Fitting a nanobody to an Aha1-like domain

A surface that mixes aromatic and aliphatic groups with carboxylates poses two chemical problems for a binder, which must exclude water from the nonpolar parts without burying the acids unpaired. The site examined here, on an Activator of Hsp90 ATPase homologue 1/2-like C-terminal domain-containing protein from Alphaproteobacteria, was such a surface. All structures and binding outcomes below came from computer prediction, and none was measured experimentally.

Target sequence: MTDAQAVESLSLELTRVFQATRENVFRAWVDKDELKHWWGPKGFNTEIDTFDATPGGAYRLCMRAPDDSEHWLHGEFKEISPHDFLSMTWIWEGGDMAGHEMLVSITFTAVGDATEIKLTHSNLPSEGAVTAHNEGWTSALECFQETITGSA

Starting nanobody sequence: QVQLVESGGGSVQAGGSLRLSCAASGNTSSLVVVGWFRQAPGKEREGVAALYLRSGSPYYADSVKGRFTVSLDNAKNTVYLQMNSLKPEDTALYYCAARTYPLWGGDFETRDYQYWGQGTQVTVSA

The predicted pose of the binder on its target:
Amino acid sequence: MTDAQAVESLSLELTRVFQATRENVFRAWVDKDELKHWWGPKGFNTEIDTFDATPGGAYRLCMRAPDDSEHWLHGEFKEISPHDFLSMTWIWEGGDMAGHEMLVSITFTAVGDATEIKLTHSNLPSEGAVTAHNEGWTSALECFQETITGSA
Amino acid sequence: QVQLVESGGGSVQAGGSLRLSCAASGNTSSLVVVGWFRQAPGKEREGVAALYLRSGSPYYADSVKGRFTVSLDNAKNTVYLQMNSLKPEDTALYYCAARTYPLWGGDFETRDYQYWGQGTQVTVSA
């Protein structure tokens, strides 16, 4: 019942704890030279076209799959509160969601010497999109885990 | 190097049930997602359901949600599609497909699936 009425404004939330400081975790999300090393599901390579991590700044990047297919993503940074919060719009350029604007928000919270993130991906167009993005974020955050702990 | 074989299709009256099987063989450890697609005469192939094999997370097209269930039997390398409350519009050739990498989008993009079965016919009469 309720899931049929919520199809057009669905969201997902993920919470993860990383053994790194808020400053280091946050920088990996806003510094293109760090971000390109972890961004995307396992096996993907990310190529950055544009990346202006300031409020209103644009970003555009390509995630290249193991079979060399290209998955282009672009958006605009909305709110950036250094070390605390980041939000950006999220628009796939291809596939069944092409042109559909979504929003990603990340909150960074210190937990002792570690950092907890809470990631929200909202305005998802279907339950299938929720599942796919949940799995994609889970895979990407595993890559992030490997990168950030290897740096520590 | 991965082979997918569907079975379990057949004819049933509206309101009935069928269970489709997709048996995988070969290098099955490379698979990340198994999806079910269908194609009715004169229509384009469309996604029905998919299952992430590692997590067991399923997802469904809106037209089948609440009626169809996808599941995995690891011991048999077999994915099932349980179809309940079948309708005449579910009549189609049903394909099993498999994908070797996760994606953020394109749940039912046929170009993202590397392996395909031959299909099994499901016919639902009024």
């Amino acid at each position: 019942m309720t899931d049929a009425q919520a199809v057009e404004s669905l969201s997902l939330e993920l919470t993860r704890v990383f053994q790194a400081t808020r400053e280091n975790v946050f920088r990996a999300w806003v510094d293109k030279d760090e971000l390109k090393h972890w961004w995307g599901p396992k096996g993907f390579n990310t190529e950055i076209d544009t990346f202006d991590a300031t409020p209103g700044g644009a970003y555009r990047l390509c995630m290249r799959a193991p079979d060399d297919s290209e998955h282009w993503l672009h958006g605009e940074f909305k709110e950036i509160s250094p070390h605390d919060f980041l939000s950006m719009t999220w628009i796939w350029e291809g596939g069944d969601m092409a042109g559909h604007e979504m929003l990603v928000s990340i909150t960074f919270t210190a937990v002792g010497d570690a950092t907890e993130i809470k990631l929200t991906h909202s305005n998802l167009p279907s339950e299938g999109a929720v599942t796919a993005h949940n799995e994609g974020w889970t895979s990407a955050l595993e890559c992030f885990q490997e990168t950030i702990t290897g740096s520590a | 190097q991965v082979q997918l074989v569907e079975s379990g299709g057949g004819s049933v009256q509206a309101g009935g049930s069928l269970r489709l099987s997709c048996a995988a063989s070969g290098n099955t450890s490379s698979l990340v997602v198994v999806g079910w697609f269908r194609q009715a005469p004169g229509k384009e192939r469309e996604g029905v359901a998919a299952l992430y094999l590692r997590s067991g997370s399923p997802y469904y097209a809106d037209s089948v949600k609440g009626r169809f269930t996808v599941s995995l039997d690891n011991a048999k390398n077999t994915v099932y599609l349980q179809m309940n409350s079948l309708k005449p519009e579910d009549t189609a050739l049903y394909y099993c497909a498999a994908r070797t990498y996760p994606l953020w989008g394109g749940d039912f993009e046929t170009r993202d699936y590397q392996y395909w079965g031959q299909g099994t016919q499901v016919t639902v009469s009024a």

Residues were numbered sequentially along each chain, without an antibody scheme. The starting nanobody set CDR2 against the target helix bearing Thr131, Glu135 and Glu142, while CDR3 reached across the neighbouring strands and loops. Each round introduced two mutations into the incumbent, the best nanobody so far, and a variant that did not improve on it was discarded.

Round 1 tested S55K/P102W. Binder Ser55 had hydrogen-bonded to target Glu135, and Pro102 had rested on target Pro41. The variant was predicted to bind far worse. It could not be placed reliably on the target, so there were no new contacts to explain the loss.

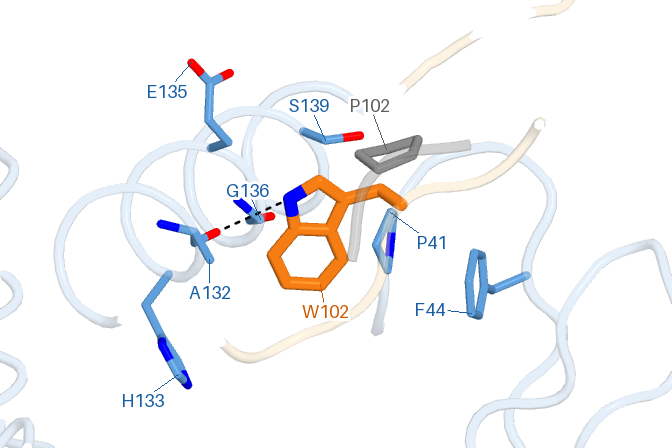
P102W, with the old side chain in gray, the new one in orange and target residues, including Pro41, Phe44 and Glu135, in blue. In every panel, a dashed line is a polar contact in that particular model; the description keeps to bonds found in a majority of the models.

Round 2 introduced P102I/D112P, replacing the proline on target Pro41 and an aspartate that grazed target His71. These mutations were predicted to strengthen binding and were carried forward. Ile102 kept the Pro41 contact and also reached target Glu135, while Pro112 only brushed target Asp67, and binder Glu109 stopped packing against target Gly95. The branched isoleucine may have covered more surface, although its contribution was not isolated.

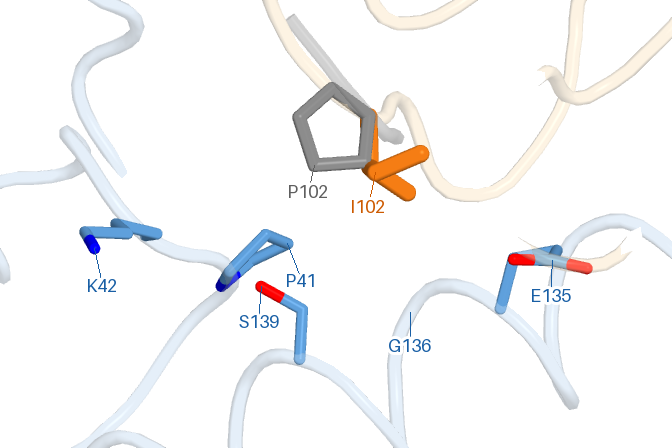
P102I beside target Pro41, Glu135 and Ser139.

In round 3, Y101S/R111A replaced two partners of target Asp67. Tyr101 had hydrogen-bonded to it while lying against target Phe44, Ala65 and Pro66, and Arg111 had formed a salt bridge with it. Binding was predicted to weaken. Ser101 retained only target Pro66 and Ala111 had no lasting contact, losses that small gains elsewhere apparently did not offset.

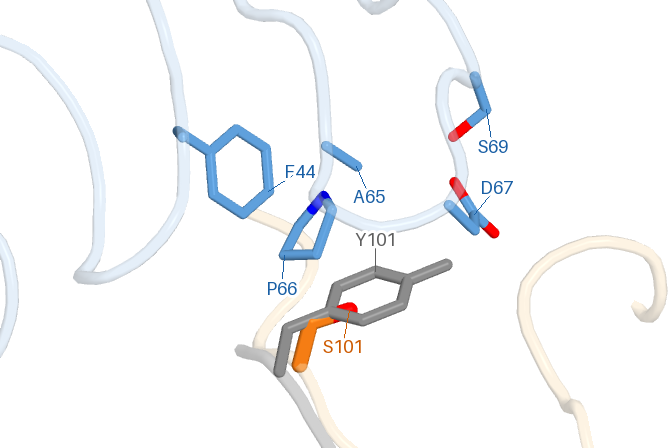
Y101S near target Phe44, Ala65, Pro66 and Asp67.

Round 4 changed the same two partners of target Asp67 with Y101V/R111L. This pair was predicted to diminish binding. Val101 touched target Phe44 and Pro66, and Leu111 lay at the edge of target Ala132. The aliphatic groups preserved some packing, but neither could donate a hydrogen bond to the aspartate, which probably contributed to the decline.

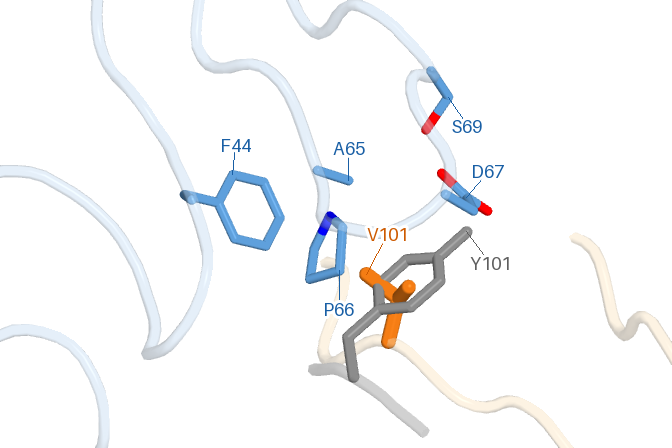
Y101V with target Phe44, Pro66 and Asp67.

Round 5 examined S30K/G105T. Ser30 in CDR1 had no persistent partner, and Gly105 had only skimmed target Met97 and Ala132. The variant was predicted to bind better and became the incumbent. Thr105 now leaned against target Trp92, whereas Lys30 remained unengaged. Placing a small side chain against the indole was the likelier cause, though a longer-range attraction between lysine and the acidic target could not be excluded.

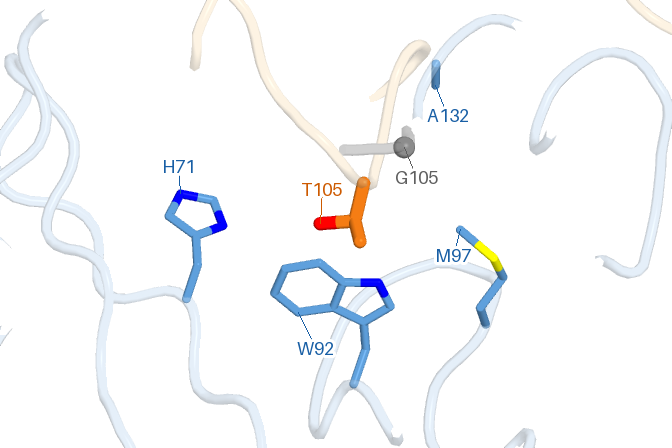
G105T among target His71, Trp92, Met97 and Ala132.

Round 6 altered CDR2 with Y52R/S55F. Tyr52 had covered target Thr131 and Glu135, and Ser55 had hydrogen-bonded to that glutamate. The mutations were predicted to weaken binding sharply. Arg52 did form a salt bridge with target Glu135, but Phe55 pressed against the same residue. Exchanging a hydroxyl for a nonpolar ring beside a carboxylate may have cost more than the ion pair returned.

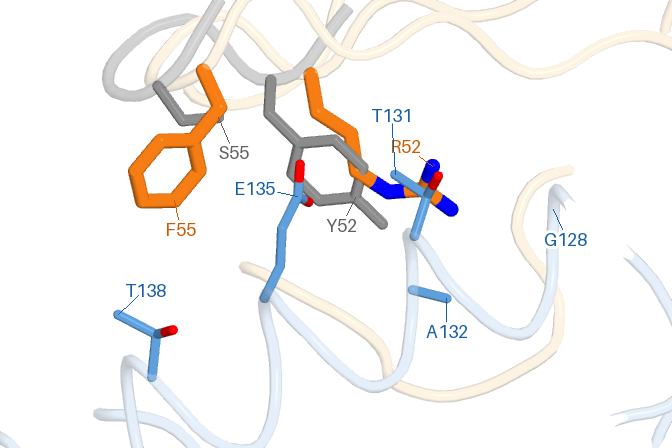
Y52R/S55F beside target Thr131, Ala132 and Glu135.

In round 7, R54N/Y101R replaced the arginine paired with target Glu142 and the tyrosine spanning target Phe44 and Ala65 to Asp67. The resulting nanobody was predicted to bind much worse. Asn54 found no regular partner, and Arg101 touched target Phe44 and Pro66 without pairing with Asp67. Moving the positive charge thus removed a salt bridge and a hydrogen bond without replacing either, a plausible source of the loss.

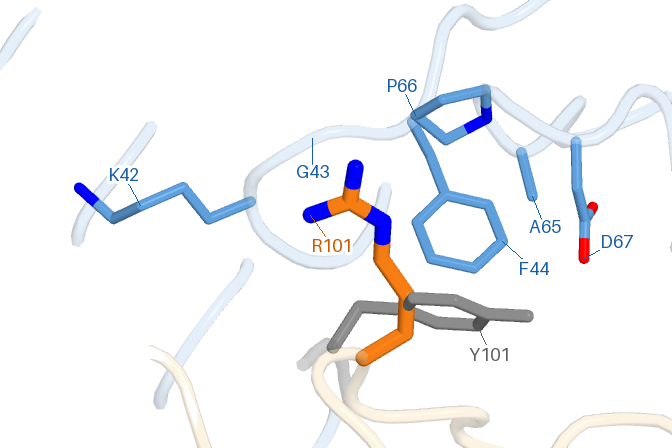
Y101R near target Phe44, Pro66 and Asp67.

Round 8 tested Y52S/I102T. Both original residues had lain against target Glu135, with Tyr52 also meeting target Thr131 and Ile102 target Pro41. Binding was predicted to diminish greatly. Ser52 gained a hydrogen bond to the glutamate and Thr102 still touched it, but their contacts with Thr131 and Pro41 disappeared. Small polar groups seemed a poor substitute for nonpolar bulk here.

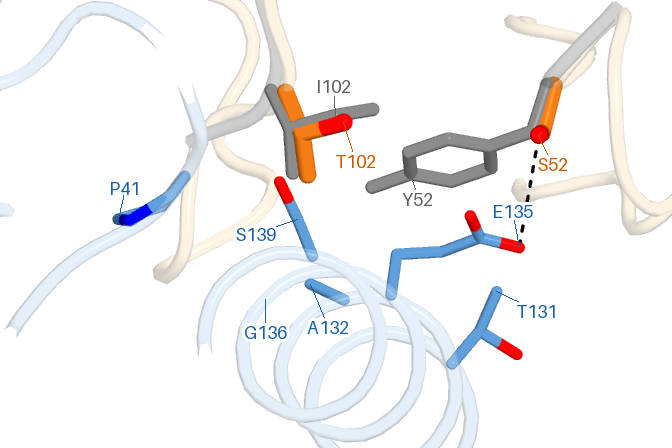
Y52S/I102T with target Pro41, Thr131 and Glu135.

Round 9 brought I102Y/D107S, changing the isoleucine between target Pro41 and Glu135 and an aspartate in marginal contact with target Gly128 and Ala132. The variant was predicted to bind worse. Tyr102 met target Glu135 and Ser139 but left Pro41, Ser107 grazed target Asp96, and binder Leu103 lost target Phe44. The ring may have been too large to sit where isoleucine had.

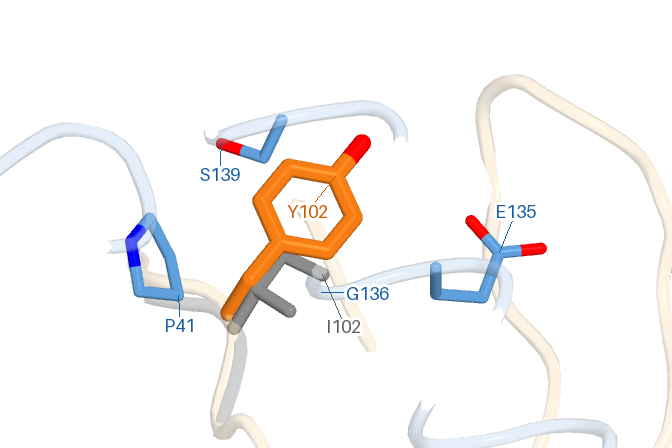
I102Y beside target Pro41, Glu135 and Ser139.

In round 10, Y52L/T105G replaced the tyrosine on target Thr131 and Glu135 and the threonine on target Trp92. Together they were predicted to weaken binding. Leu52 held only the glutamate, Gly105 scarcely reached the tryptophan, and binder Leu103 again parted from target Phe44. Reduced packing at either mutated position could have accounted for the result.

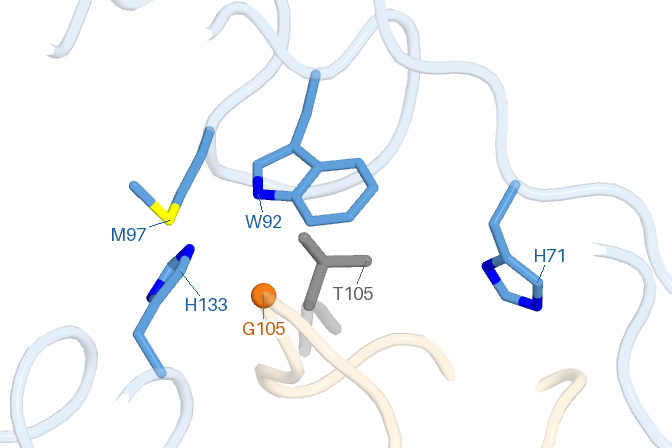
T105G near target Trp92, Met97 and His133.

Round 11 examined Y52F/P112N. Tyr52 had rested on target Thr131 and Glu135, while Pro112 had lightly touched target Asp67. Predicted binding was essentially unchanged, and the incumbent was retained. Phe52 kept both contacts and added target Ala132, Asn112 brushed target Ser69, and binder Trp104 lost its packing with target His133. This suggested that the ring at position 52 mattered more than its hydroxyl.

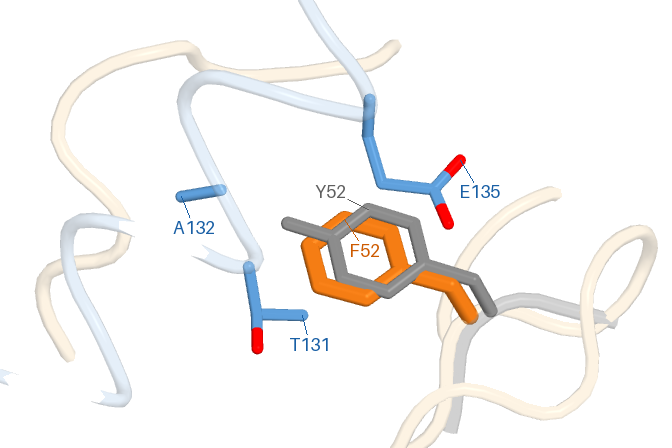
Y52F with target Thr131, Ala132 and Glu135.

Round 12 introduced Y101L/R111T. Tyr101 had covered target Phe44 and Ala65 to Asp67, and Arg111 had engaged both the side chain and backbone of that aspartate while touching target Ser69. The pair was predicted to diminish binding. Leu101 reached only target Pro66, and Thr111 made no sustained contact. Once again, leaving the aspartate without either partner was a likely cause.

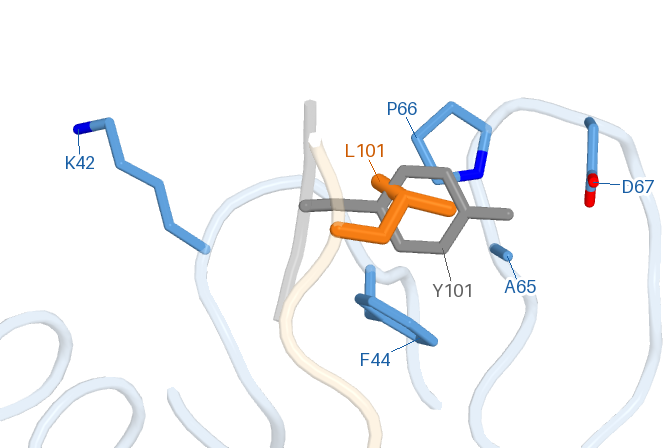
Y101L beside target Phe44, Pro66 and Asp67.

In round 13, S57M/Y101L combined the same tyrosine replacement with a change to a serine that had hydrogen-bonded to target Glu135. This variant was predicted to bind far worse. Met57 settled on target Thr131, Leu101 again kept only target Pro66, and binder Leu103 lost target Phe44. Because the previous round shared Y101L and the same parent, S57M appeared more costly than R111T, perhaps because methionine could not replace the hydroxyl at the glutamate.

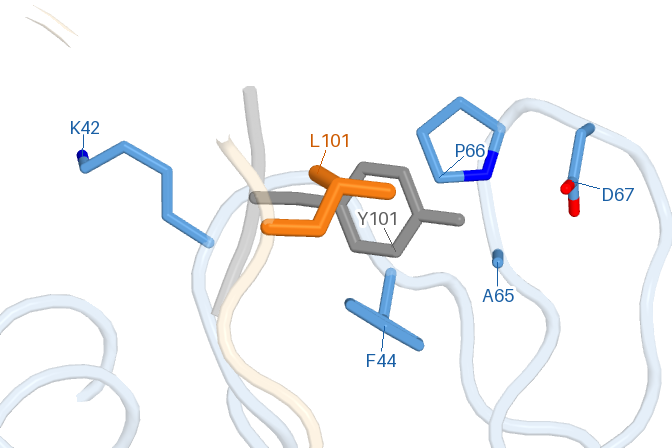
Y101L among target Lys42, Phe44, Ala65, Pro66 and Asp67.

Round 14 tested Y59W/R111Y. Tyr59 had lain against target Gly128 and Thr131, and Arg111 had been paired with target Asp67 beside Ser69. The mutations were predicted to boost binding greatly, and both entered the incumbent. Tyr111 hydrogen-bonded to target Ser69 and His71 and rested against the histidine, while Trp59 only skimmed target Gly128. Binder Asp107 gained contact with target Gly95 and a hydrogen bond to the Asp96 backbone, despite the nearby like charge, and binder Leu103 left target Phe44. The tyrosine's combination of ring and hydroxyl offered the most direct explanation, but either mutation could have helped CDR3 to resettle.

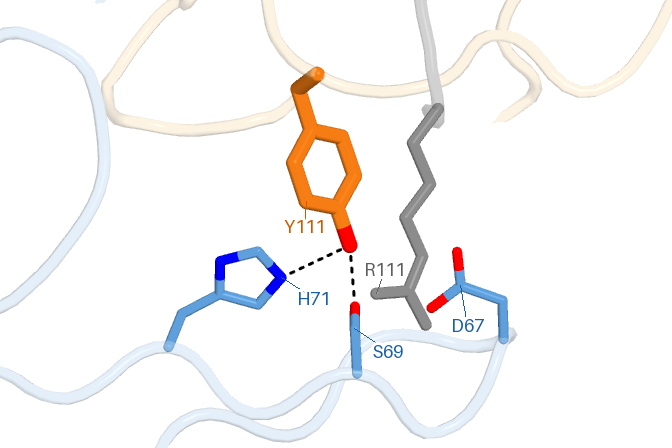
R111Y near target Asp67, Ser69 and His71, with the old binder superimposed on the new pose.

Round 15 applied R54H/L103F to the arginine bridging to target Glu142 and the leucine against target His71. Binding was predicted to weaken substantially. Phe103 reached target Phe44, Met63 and Trp92 as well as His71, but His54 had no stable partner, and binder Asp107 and Phe108 lost contacts. The missing salt bridge, displacement of CDR3 by the larger ring, or both may have outweighed the added packing.

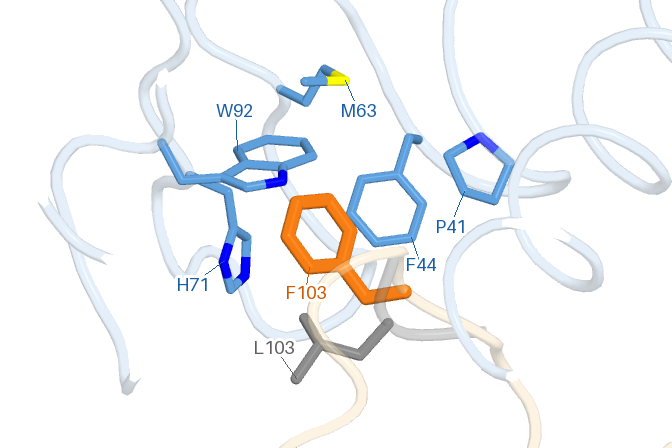
L103F among target Phe44, Met63, His71 and Trp92.

In round 16, T105G/D107S replaced the threonine on target Trp92 and the aspartate lying along target Gly95 and Asp96. The nanobody was predicted to bind much worse. Gly105 made only glancing contacts, Ser107 hydrogen-bonded to target Asp96, and binder Phe108 and Tyr111 lost interactions with target Gly128 and Ser69, respectively. Relieving the repulsion between the aspartates apparently did not compensate for a more loosely seated loop.

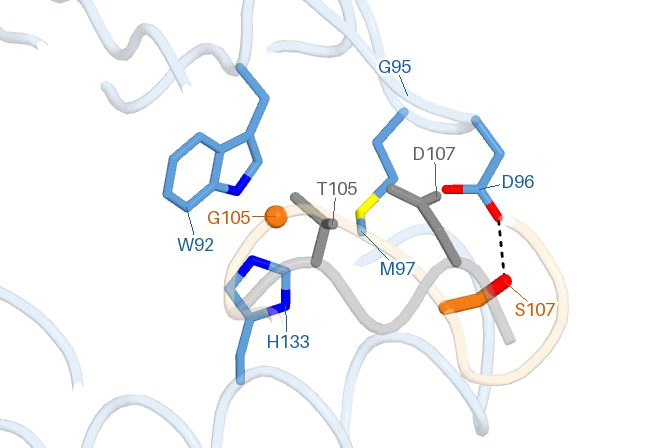
T105G/D107S with target Trp92, Gly95, Asp96 and Met97.

Round 17 examined W104Y/T110K. Trp104 had filled a pocket lined by target Trp39, Gly40, Pro41, Met63, Trp90, Trp92, His133, Gly136, Trp137 and Ala140, and Thr110 had hydrogen-bonded to target Asp96. The changes were predicted to diminish binding severely. Tyr104 stayed in the pocket, with backbone hydrogen bonding to target His133, but no longer reached Trp39, Gly40, Trp90 or Ala140. Lys110 merely brushed target Gly95 and formed no salt bridge. The smaller, more polar ring probably underfilled the pocket, though its effect could not be separated from the loss of the threonine.

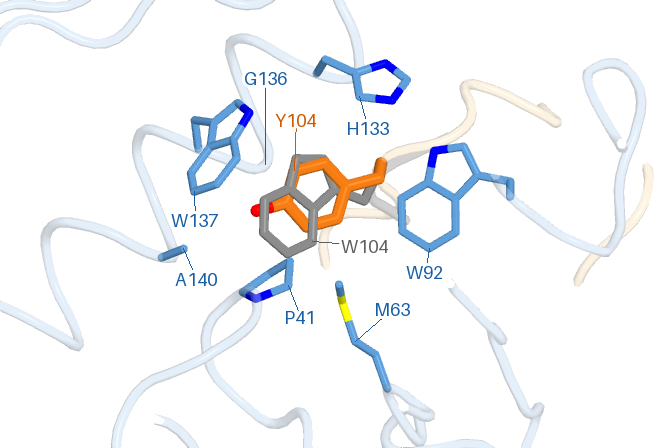
W104Y among target Pro41, Met63, Trp92, His133 and Trp137.

Round 18 introduced Y52E/L103T, replacing the tyrosine on target Thr131 and Glu135 and the leucine on target His71. The variant was predicted to bind far worse. Glu52 brought its negative charge close to target Glu135, Thr103 hardly reached the histidine, and binder Thr110 lost its hydrogen bond to target Asp96. Charge repulsion and reduced nonpolar contact were both plausible causes.

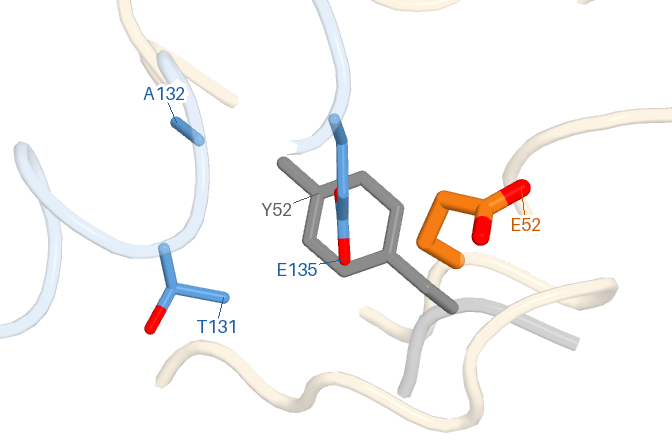
Y52E beside target Thr131, Ala132 and Glu135.

The best design overall was the incumbent from round 14. It carried S30K/Y59W/P102I/G105T/R111Y/D112P and was predicted to bind far better than the starting nanobody, with a confidently modelled interface.

Final nanobody sequence: QVQLVESGGGSVQAGGSLRLSCAASGNTSKLVVVGWFRQAPGKEREGVAALYLRSGSPWYADSVKGRFTVSLDNAKNTVYLQMNSLKPEDTALYYCAARTYILWTGDFETYPYQYWGQGTQVTVSA

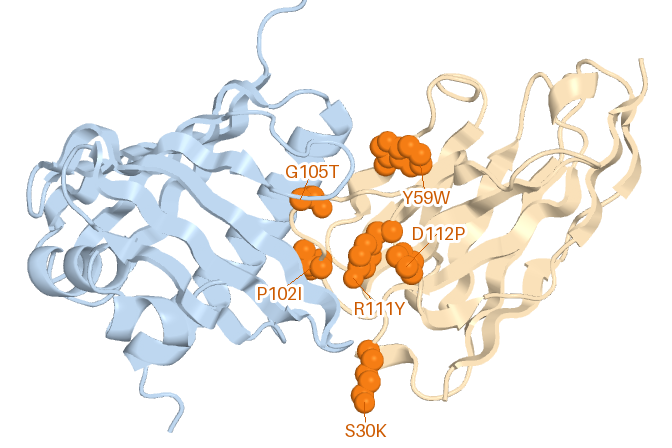
The final complex, with the target in pale blue, the binder in pale orange and side chains that differ from the start as orange spheres.

Because mutations always came in pairs, the preferences of individual positions remained inferences. The predictions favored a CDR3 anchored by Trp104 in the target's tryptophan-lined pocket and flanked by moderately sized side chains: Ile102 on target Pro41, Leu103 on target His71 and Thr105 on target Trp92. They favored tyrosine where packing and hydrogen bonding could be combined, at binder position 101 against target Asp67 and at 111 against target Ser69 and His71. Binder Asp107 and Thr110 added hydrogen bonds to target Asp96. In CDR2, the preferred pattern was an aromatic ring at 52, serines at 55 and 57 to meet target Glu135, and arginine at 54 to pair with target Glu142.

The predictions disfavored variants that shrank the anchor, replaced binder Tyr101 or Arg54, returned position 105 to glycine, or put aromatic rings or threonine at 102 or 103. Around target Glu135, they argued against adding an acid or exchanging the serines for bulkier groups. On the whole, they favored extending nonpolar contact around the filled pocket while keeping polar partners for the acids nearby.